The target is a nucleoside 2-deoxyribosyltransferase domain-containing protein from Purpureocillium.

Target sequence: MAATHQGAAAVYLAPQRPPANSSRPYIFLAGTTTQATRTPGDDDWRQRLIATTLRRHPVTVLNPHRADWDATWREDYADARWAEQVEWELDMQERADLVVVYLGPATDAPVSLLELGLAAGGGKRVVVCADGAYRKRGNVEAVCRRYDDGLVVLVATEGELGVAVEAAVEEMMRMVT

Starting minibinder sequence: MDEETLRKELRKLMREDRYLFNLLIKAIINQAAFRKGDPRLAGMTEEKFERMKKKYREEIKTVYAEIIKLEMILEAM

Co-folded model of the target and the binder:
């Protein structure tokens, strides 16, 4: 399926992959997911970030949301649907120029914590928001403090996340020229 | 230089790039807070923020150019 354009941004939903000539930077949206209870287009943090920030920029957005996700899938490689999703996520994170991690209060988001660790440990540019109500906020803060001299921008609110992401995108686009 | 040595150098440059990039983004965020009167930043000035951003951008440009060169070499191997 081709990209969904939202303003200037080209948004790719899992399992769709951007062609090799897609506009950089590539922005991966890791974090809290409510897909099991809502359809694409519901008000959520990814849609808010795209609508308020990313749409102003000709970037490629990698959104792990998948409309056909089903909570009854086996979560291992015996289920080809799950395997397709996980491989897409790993590949897109690896190709991303920026990994955005939002940790809101809705879930514990254990996979998002793994993704934060992989991105931070792998030398990726990372912006993390841990909402004040996020249950594991203290652990995220501790990890980010450890890496602060090396590597991770941590913000506390969704509004601050938008500011940090826009600054990061603008600077990455400046680097291309 | 063999592939493993190139990949080790690439990882080092990527960590350096990220460090500089984070300093730049933090400076941008802090400058915005400074303009709004954040008392934690009362010792700063607009000139100091602009000088920091210029320094980091120049350093990032150099490091990022080297990253691109190494990636092209690795792709050709």
């Amino acid at each position: 399926m081709a990209a969904t354009h939202q303003g200037a941004a080209a948004v790719y939903l899992a399992p769709q992959r951007p062609p090799a000539n897609s506009s950089r930077p590539y922005i991966f949206l890791a974090g809290t997911t409510t897909q099991a209870t809502r359809t694409p287009g519901d008000d959520d943090w990814r849609q808010r970030l795209i609508a308020t920030t990313l749409r102003r920029h000709p970037v490629t957005v990698l959104n792990p949301h998948r409309a056909d996700w089903d909570a009854t899938w086996r979560e291992d490689y015996a289920d080809a649907r799950w395997a397709e999703q996980v491989e897409w996520e790993l590949d897109m994170q690896e190709r991303a120029d920026l990994v955005v991690v939002y940790l809101g209060p809705a879930t514990d988001a254990p996979v998002s914590l793994l993704e934060l660790g992989l991105a931070a440990g792998g030398g990726k540019r990372v912006v993390v928001c841990a909402d004040g109500a996020y249950r594991k906020r203290g652990n995220v803060e501790a990890v980010c403090r450890r890496y602060d001299d090396g590597l991770v921008v941590l913000v506390a609110t969704e509004g601050e996340l938008g500011v940090a992401v826009e600054a990061a995108v603008e600077e990455m686009m400046r680097m291309v020229t | 230089m063999d592939e493993e040595t190139l990949r080790k150098e690439l990882r080092k440059l990527m960590r350096e790039d990220r460090y500089l990039f984070n300093l730049l983004i933090k400076a941008i965020i802090n400058q915005a807070a400074f303009r709004k009167g954040d008392p934690r930043l009362a010792g700063m000035t607009e000139e100091k923020f602009e000088r920091m951003k210029k320094k980091y951008r120049e350093e990032i440009k150099t490091v990022y150019a080297e990253i691109i060169k190494l990636e092209m070499i690795l792709e050709a191997m």

All structures and binding outcomes here are computer predictions, not measurements.

## Mutant 1: R57D

R57D is predicted to bind much more weakly than the starting design, which remains the template. Arg57, in the binder's second helix, forms a salt bridge with target Glu171, although it also lies against the positively charged target Arg174. The aspartate mutant cannot be placed reliably on the target. Reversing the charge probably turns an attraction to Glu171 into a repulsion.

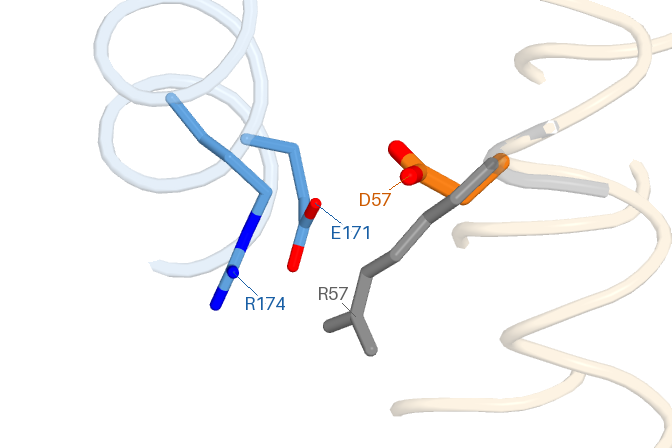
R57D overlaid on the template's pose, with the old side chain in gray, the new one in orange, and target Glu171 and Arg174 in blue. Dashes in these pictures mark polar contacts in a single prediction; only those that persist from model to model count as bonds in the text.

## Mutant 2: K26Y

K26Y is expected to help, and this mutant becomes the template. Lys26, in the binder's first helix, only grazes target Val152. Tyrosine rests against target Val153 and hydrogen-bonds to the backbone of Leu154. Its ring plausibly suits this hydrophobic strand better than a flexible, charged side chain does.

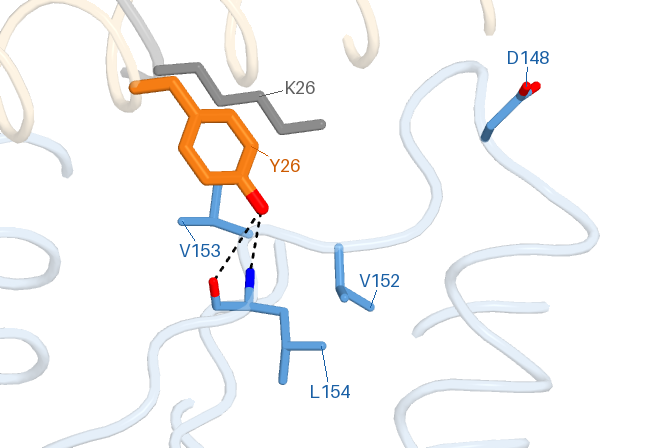
K26Y beside target Val152, Val153 and Leu154.

## Mutant 3: I25A

With I25A, predicted binding is far weaker, and the template keeps its isoleucine. Binder Ile25 reaches from the first helix to both the target strand, at Val153, and the target helix, at Ala164, Ala167 and Ala168. Alanine yields no dependable bound structure, likely because a lone methyl group cannot fill the space above these small nonpolar residues.

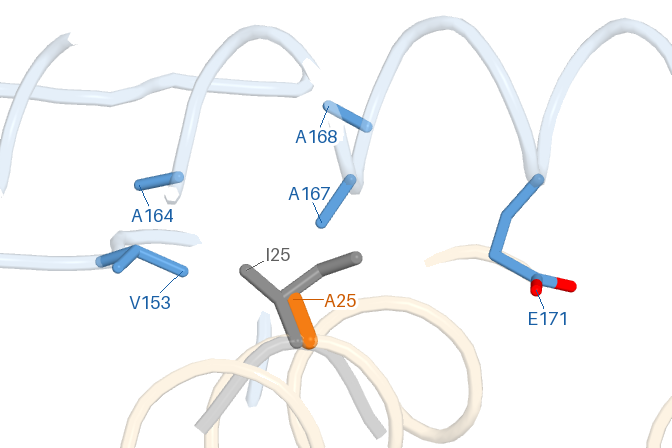
I25A among target Val153, Ala164, Ala167 and Ala168.

## Mutant 4: L23K

The L23K mutant is predicted to bind more tightly and takes over as the template. Leu23, in the binder's first helix, has no consistent partner, whereas lysine hydrogen-bonds to the backbone of target Asp148. A positive charge seems well matched to this loop, which also carries Asp149.

Neighboring changes may contribute. Binder Tyr26 adds contact with target Asp149 and a hydrogen bond to the Val152 backbone, and binder Tyr19 shifts from target Asp149 to Gly150. Binder Arg18 gives up a hydrogen bond to the backbone of target Leu151.

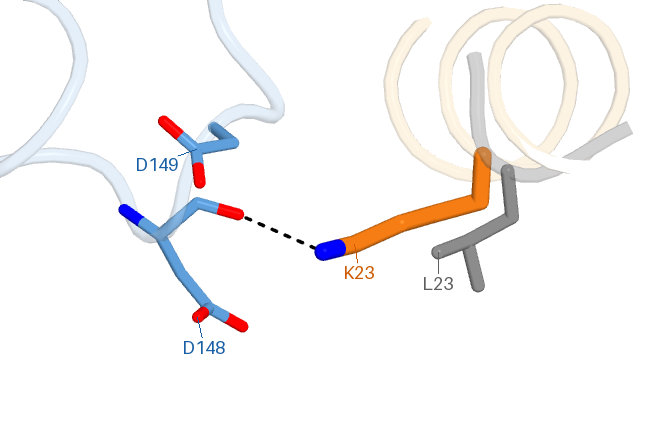
L23K next to target Asp148 and Asp149.

## Mutant 5: N22D

N22D is expected to hurt badly and is not kept. Asn22, in the binder's first helix, hydrogen-bonds to the backbone of target Gly150 and sits against Val153. With aspartate, the binder's position becomes uncertain. The two side chains are nearly the same shape, so the likely problem is chemical: aspartate cannot donate a hydrogen bond, and it brings negative charge toward an acidic loop.

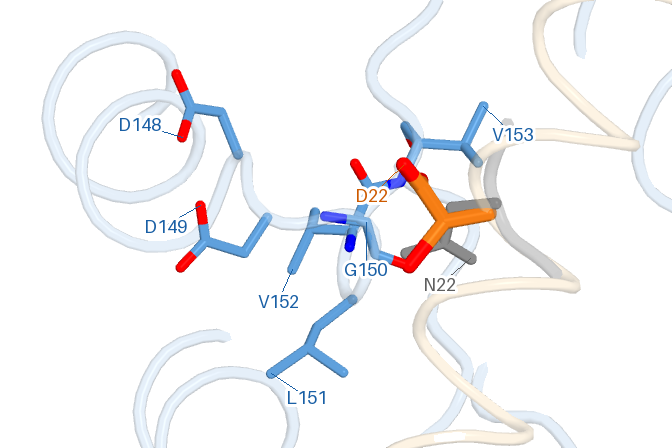
N22D with the target segment from Asp148 to Val153.

## Mutant 6: R18Y and K23H

Together, R18Y and K23H give a design predicted to bind much more weakly, so the template stands. In the binder's first helix, Arg18 hydrogen-bonds to the backbones of target Ala120 and Lys124 and touches Gly123 and Leu151. Tyrosine lies against target Gly123, Arg125 and Leu151 but makes neither bond.

Binder His23 loses the lysine's bond to target Asp148 and finds no lasting replacement. Both positions give up polar contacts, and this mutant alone cannot divide the cost between them.

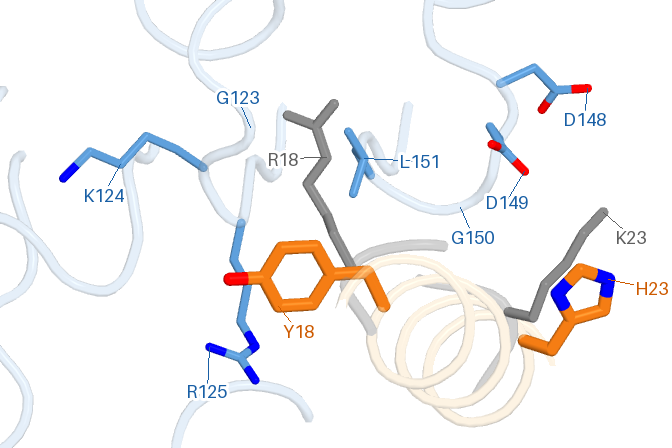
R18Y and K23H with target Gly123 to Arg125 and Asp148 to Leu151.

## Mutant 7: L24Y

L24Y greatly weakens predicted binding, and leucine stays. At this position in the binder's first helix, both side chains lean on target Glu171. The differences appear elsewhere: binder Tyr19, Lys23 and Tyr26 lose their contacts with target Gly150, Asp148 and Asp149, respectively. The larger ring may nudge the helix away from that loop.

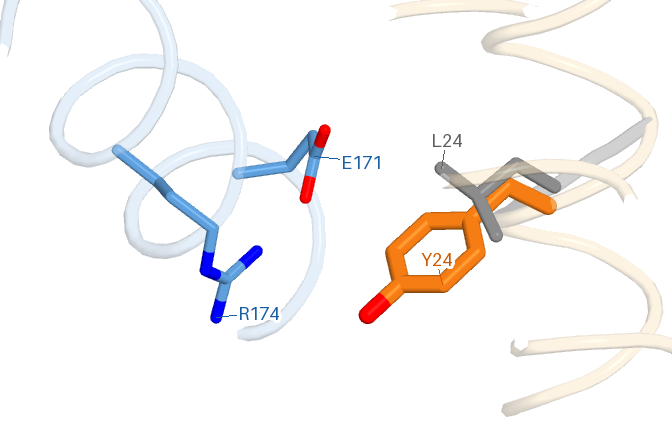
L24Y near target Glu171 and Arg174.

## Mutant 8: A32E

A32E leaves predicted binding about the same and is not carried forward. Ala32, further along the binder's first helix, just brushes target Val163. Glutamate makes fuller contact with it, while binder Lys23 loses its hydrogen bond to the target Asp148 backbone. The two changes may offset each other, or neither may matter much alone.

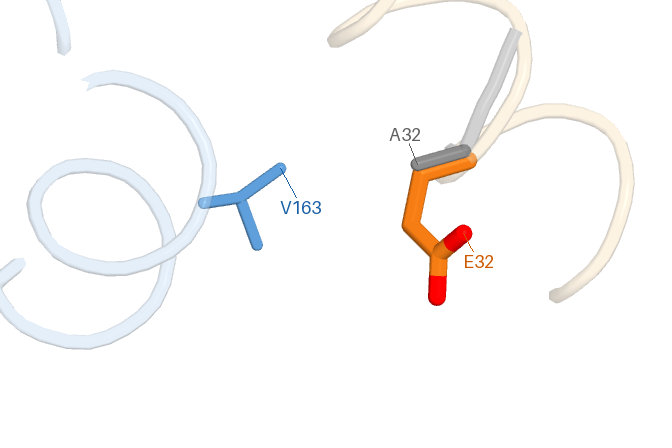
A32E beside target Val163.

## Mutant 9: R18Y

On its own, R18Y is predicted to bind far more weakly, leaving the template unchanged. The binder trades arginine's hydrogen bonds to the target Ala120 and Lys124 backbones for one from tyrosine to the Gly123 backbone, with the ring against Arg125 and Leu151.

As with L24Y, binder Tyr19, Lys23 and Tyr26 lose contacts with the target's acidic loop, suggesting that a rigid ring here disturbs how the helix sits. The large loss in mutant 6 therefore did not require K23H, whose own effect is unknown.

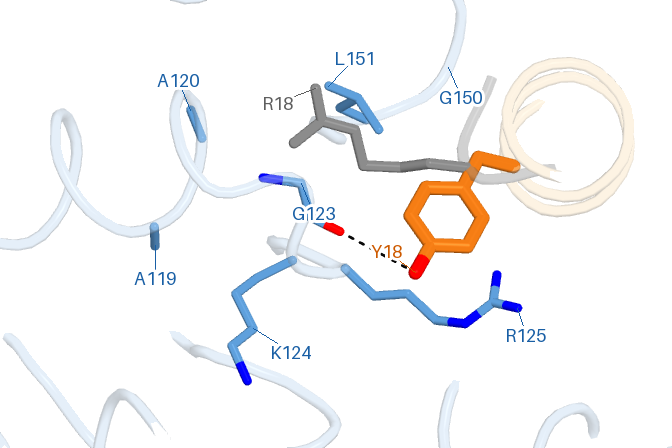
R18Y with target Ala120, Gly123, Lys124, Arg125 and Leu151.

## Mutant 10: R18Y and F21E

Pairing R18Y with F21E is expected to hurt severely, and neither is adopted. Phe21, in the binder's first helix, nestles against target Arg125, Ala168 and Met172, a turn away from binder Arg18 and its backbone bonds. No trustworthy complex emerges for the mutant. Glutamate could in principle pair with Arg125, but it does not rescue R18Y. Since that substitution is already so costly, the effect of F21E cannot be separated.

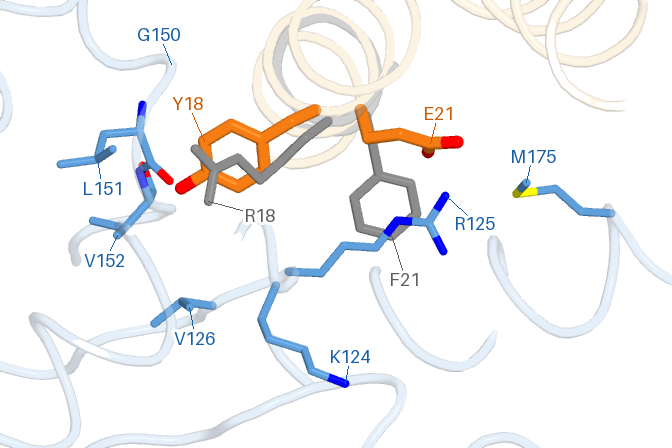
R18Y and F21E overlaid on the template's pose, near target Lys124, Arg125, Leu151 and Met175.

## Mutant 11: R18I and I29V

The mutant carrying R18I and I29V is predicted to bind more tightly, and both substitutions enter the template. Binder Ile18 abandons the arginine's backbone bonds to target Ala120 and Lys124 and rests on Arg125. Further along the first helix, binder Val29 keeps the isoleucine's contact with target Ala164 and adds Val163.

Binder Tyr19, Asn22 and Tyr26 also gain packing against target Asp148, Gly150 and Leu154, respectively, while binder Ile28 leaves target Glu171. Neither substitution can be credited alone. Still, the arginine's hydrogen bonds are dispensable in this combination, which suggests that tyrosine's problem at position 18 is its shape.

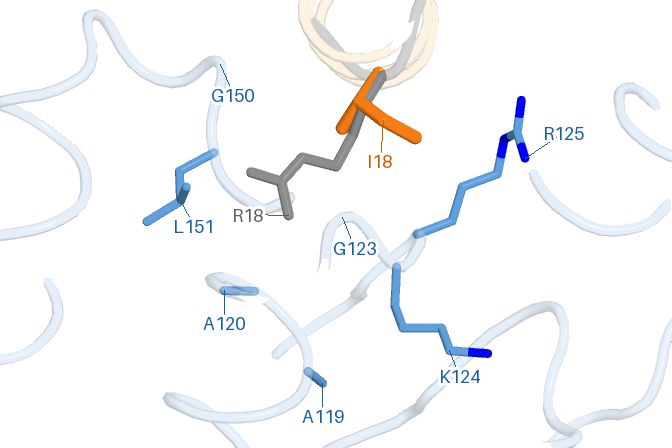
R18I with target Ala120, Lys124, Arg125 and Leu151.

## Mutant 12: Y26I

Y26I makes little difference to predicted binding, so the template retains tyrosine. Binder Tyr26 touches target Asp149, Val153 and Leu154 and hydrogen-bonds to the backbones of Val152 and Leu154. Isoleucine keeps only the Val153 contact, and binder Tyr19 no longer lies against target Asp148. That so much can go suggests that nonpolar cover for Val153 is the main job of position 26.

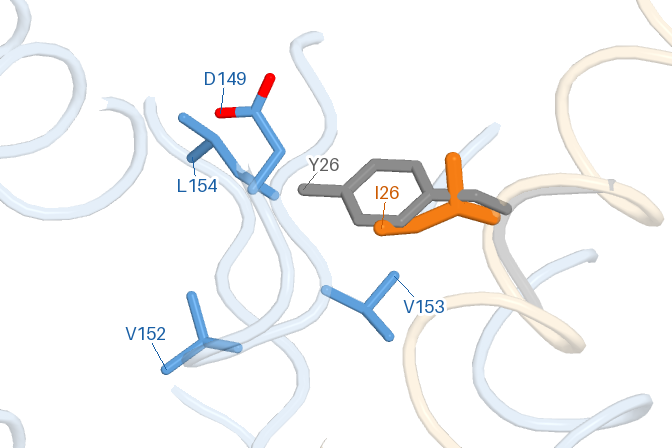
Y26I alongside target Asp149, Val152, Val153 and Leu154.

## Mutant 13: I25L and V29K

Much weaker binding is predicted for I25L with V29K, and both are dropped. In the template, binder Ile25 and Val29 together cover target Val153, Val163, Ala164, Ala167 and Ala168. The mutant has no well-defined placement. Leucine's different branching may fit this patch poorly, or lysine's charge may be unwelcome on it, but the pair does not reveal which.

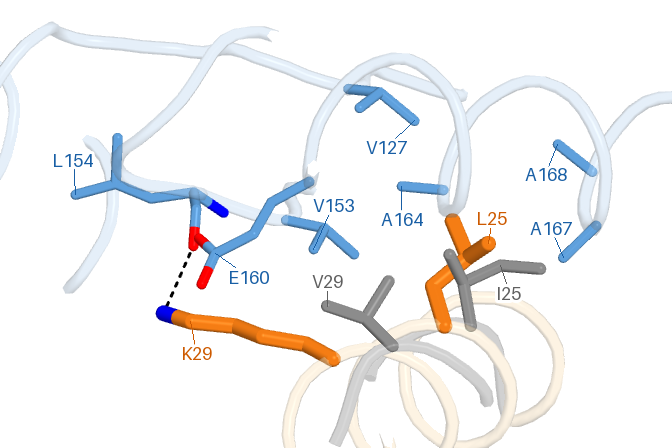
I25L and V29K with target Val153, Glu160, Ala164, Ala167 and Ala168.

## Mutant 14: I18P

I18P is expected to hurt a great deal, and the template is unchanged. Binder Ile18 lies against target Arg125, whereas the proline mutant is too uncertainly positioned to assign contacts. Proline lacks the backbone hydrogen used in helical bonding, so it may distort the helix that carries most of the interface.

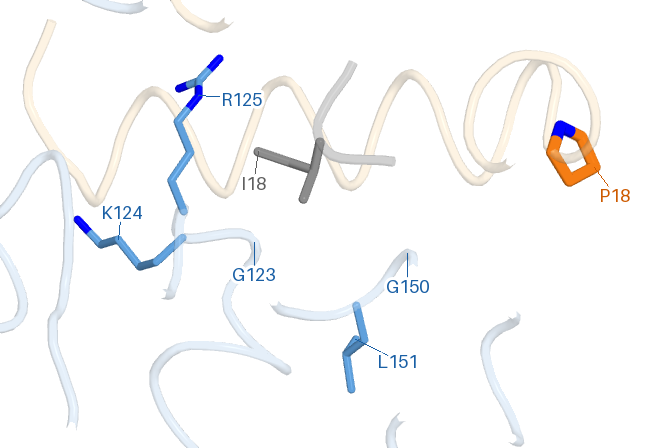
I18P overlaid on the template's pose, near target Gly123, Arg125 and Leu151.

## Mutant 15: N22M

The N22M mutant is predicted to bind far more weakly and is set aside. In the current template, binder Asn22 hydrogen-bonds to the backbones of target Gly150 and Leu151. Methionine touches both residues, along with target Arg125 and Val153, but makes neither bond. Binder Lys23 also loses its salt bridge and backbone hydrogen bond with target Asp148. Nonpolar contact apparently cannot replace a polar anchor on this loop.

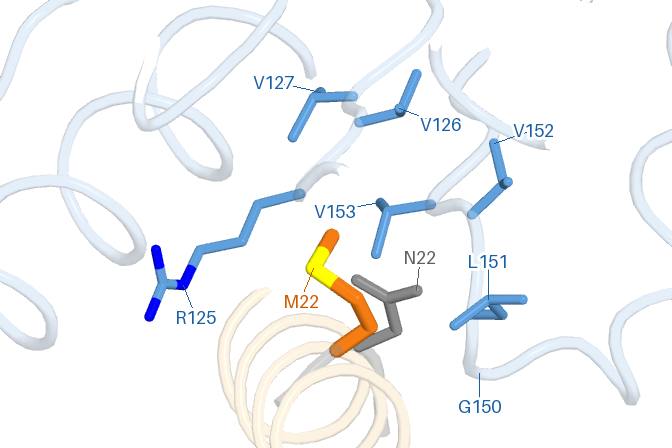
N22M among target Arg125, Gly150, Leu151 and Val153.

## Mutant 16: F21V

F21V is expected to hurt, so phenylalanine stays. Binder Phe21 spans target Arg125, Ala168 and Met172, while valine reaches only Glu171. Binder Tyr19 also loses its hold on target Asp148. New contacts elsewhere, including a hydrogen bond from binder Tyr64 to the target Met175 backbone, do not make up the difference. Valine is probably too short to bridge the target's loop and helix as the ring does.

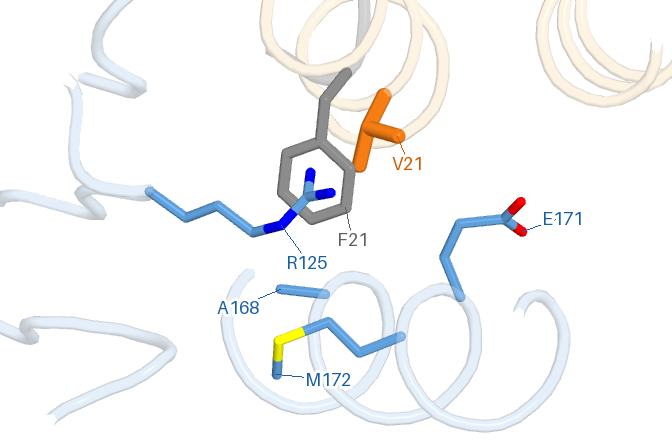
F21V with target Arg125, Ala168, Glu171 and Met172.

## Mutant 17: N22Y

Predicted binding falls sharply with N22Y, which is not retained. Like binder Asn22, tyrosine sits against target Gly150, Val152 and Val153, but the hydrogen bonds to the Gly150 and Leu151 backbones disappear. Binder Tyr19 parts from target Asp148 as well. The new hydroxyl could donate a hydrogen bond, but it likely sits too far out on the ring to meet the loop backbone.

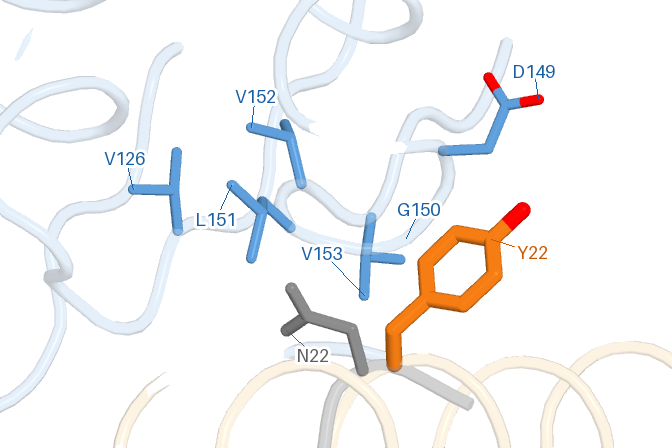
N22Y beside target Gly150, Leu151, Val152 and Val153.

## Mutant 18: N22T

N22T is predicted to bind about as tightly as the template, which keeps asparagine. Binder Thr22 loses the hydrogen bond to target Leu151 but preserves the one to the Gly150 backbone, along with packing against Gly150, Val152 and Val153. Set beside aspartate, methionine and tyrosine, this points to a need for a small, neutral hydrogen-bond donor.

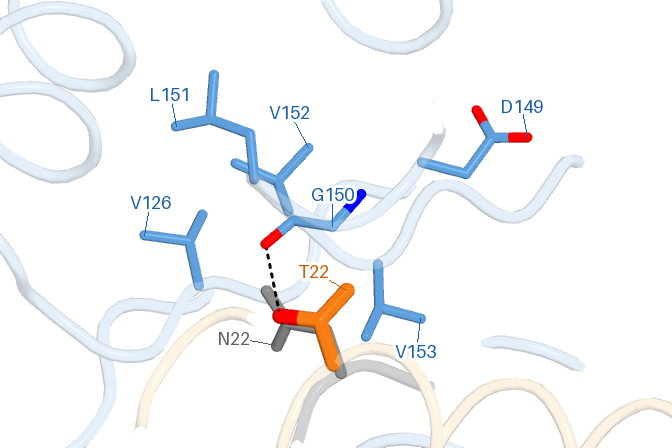
N22T beside target Gly150, Leu151, Val152 and Val153.

## What the predictions favor

The best design is mutant 11, which carries R18I, L23K, K26Y and I29V. It is predicted to bind much more tightly than the starting design, and its interface is modelled with confidence.

Final sequence: MDEETLRKELRKLMREDIYLFNKLIYAIVNQAAFRKGDPRLAGMTEEKFERMKKKYREEIKTVYAEIIKLEMILEAM

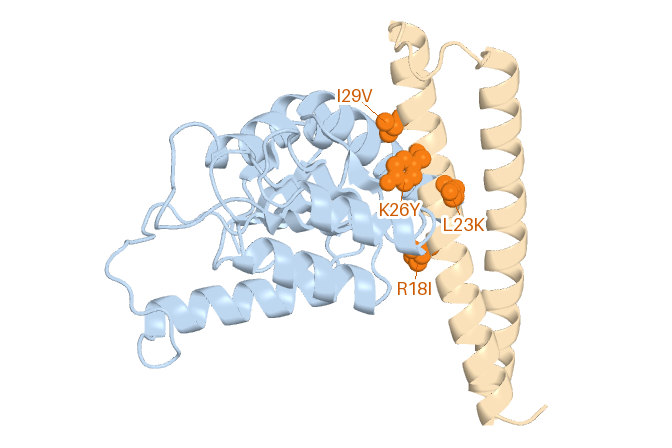
The final complex, with the target in pale blue, the binder in pale orange, and the R18I, L23K, K26Y and I29V side chains as orange spheres.

The predictions favor a binder whose first helix lays a hydrophobic face across the target's strand and helix. That means a large nonpolar ring at binder position 21, against target Arg125, Ala168 and Met172, and isoleucine at 25, over target Val153 and the nearby alanines. Either tyrosine or isoleucine serves at 26. Isoleucine at 18 and valine at 29 are favored as a pair.

Around that face, they favor a few specific polar partners: asparagine or threonine at binder position 22 for the target Gly150 backbone, lysine at 23 for target Asp148, and arginine at 57, in the second helix, for target Glu171. Binder Asp17, Tyr19 and Ile28 also contact the target but are untested.

The predictions argue against aspartate at 22 or 57, smaller side chains at 21 or 25, bulky ones at 22, tyrosine at 18 or 24, proline at 18, and the combination of leucine at 25 with lysine at 29.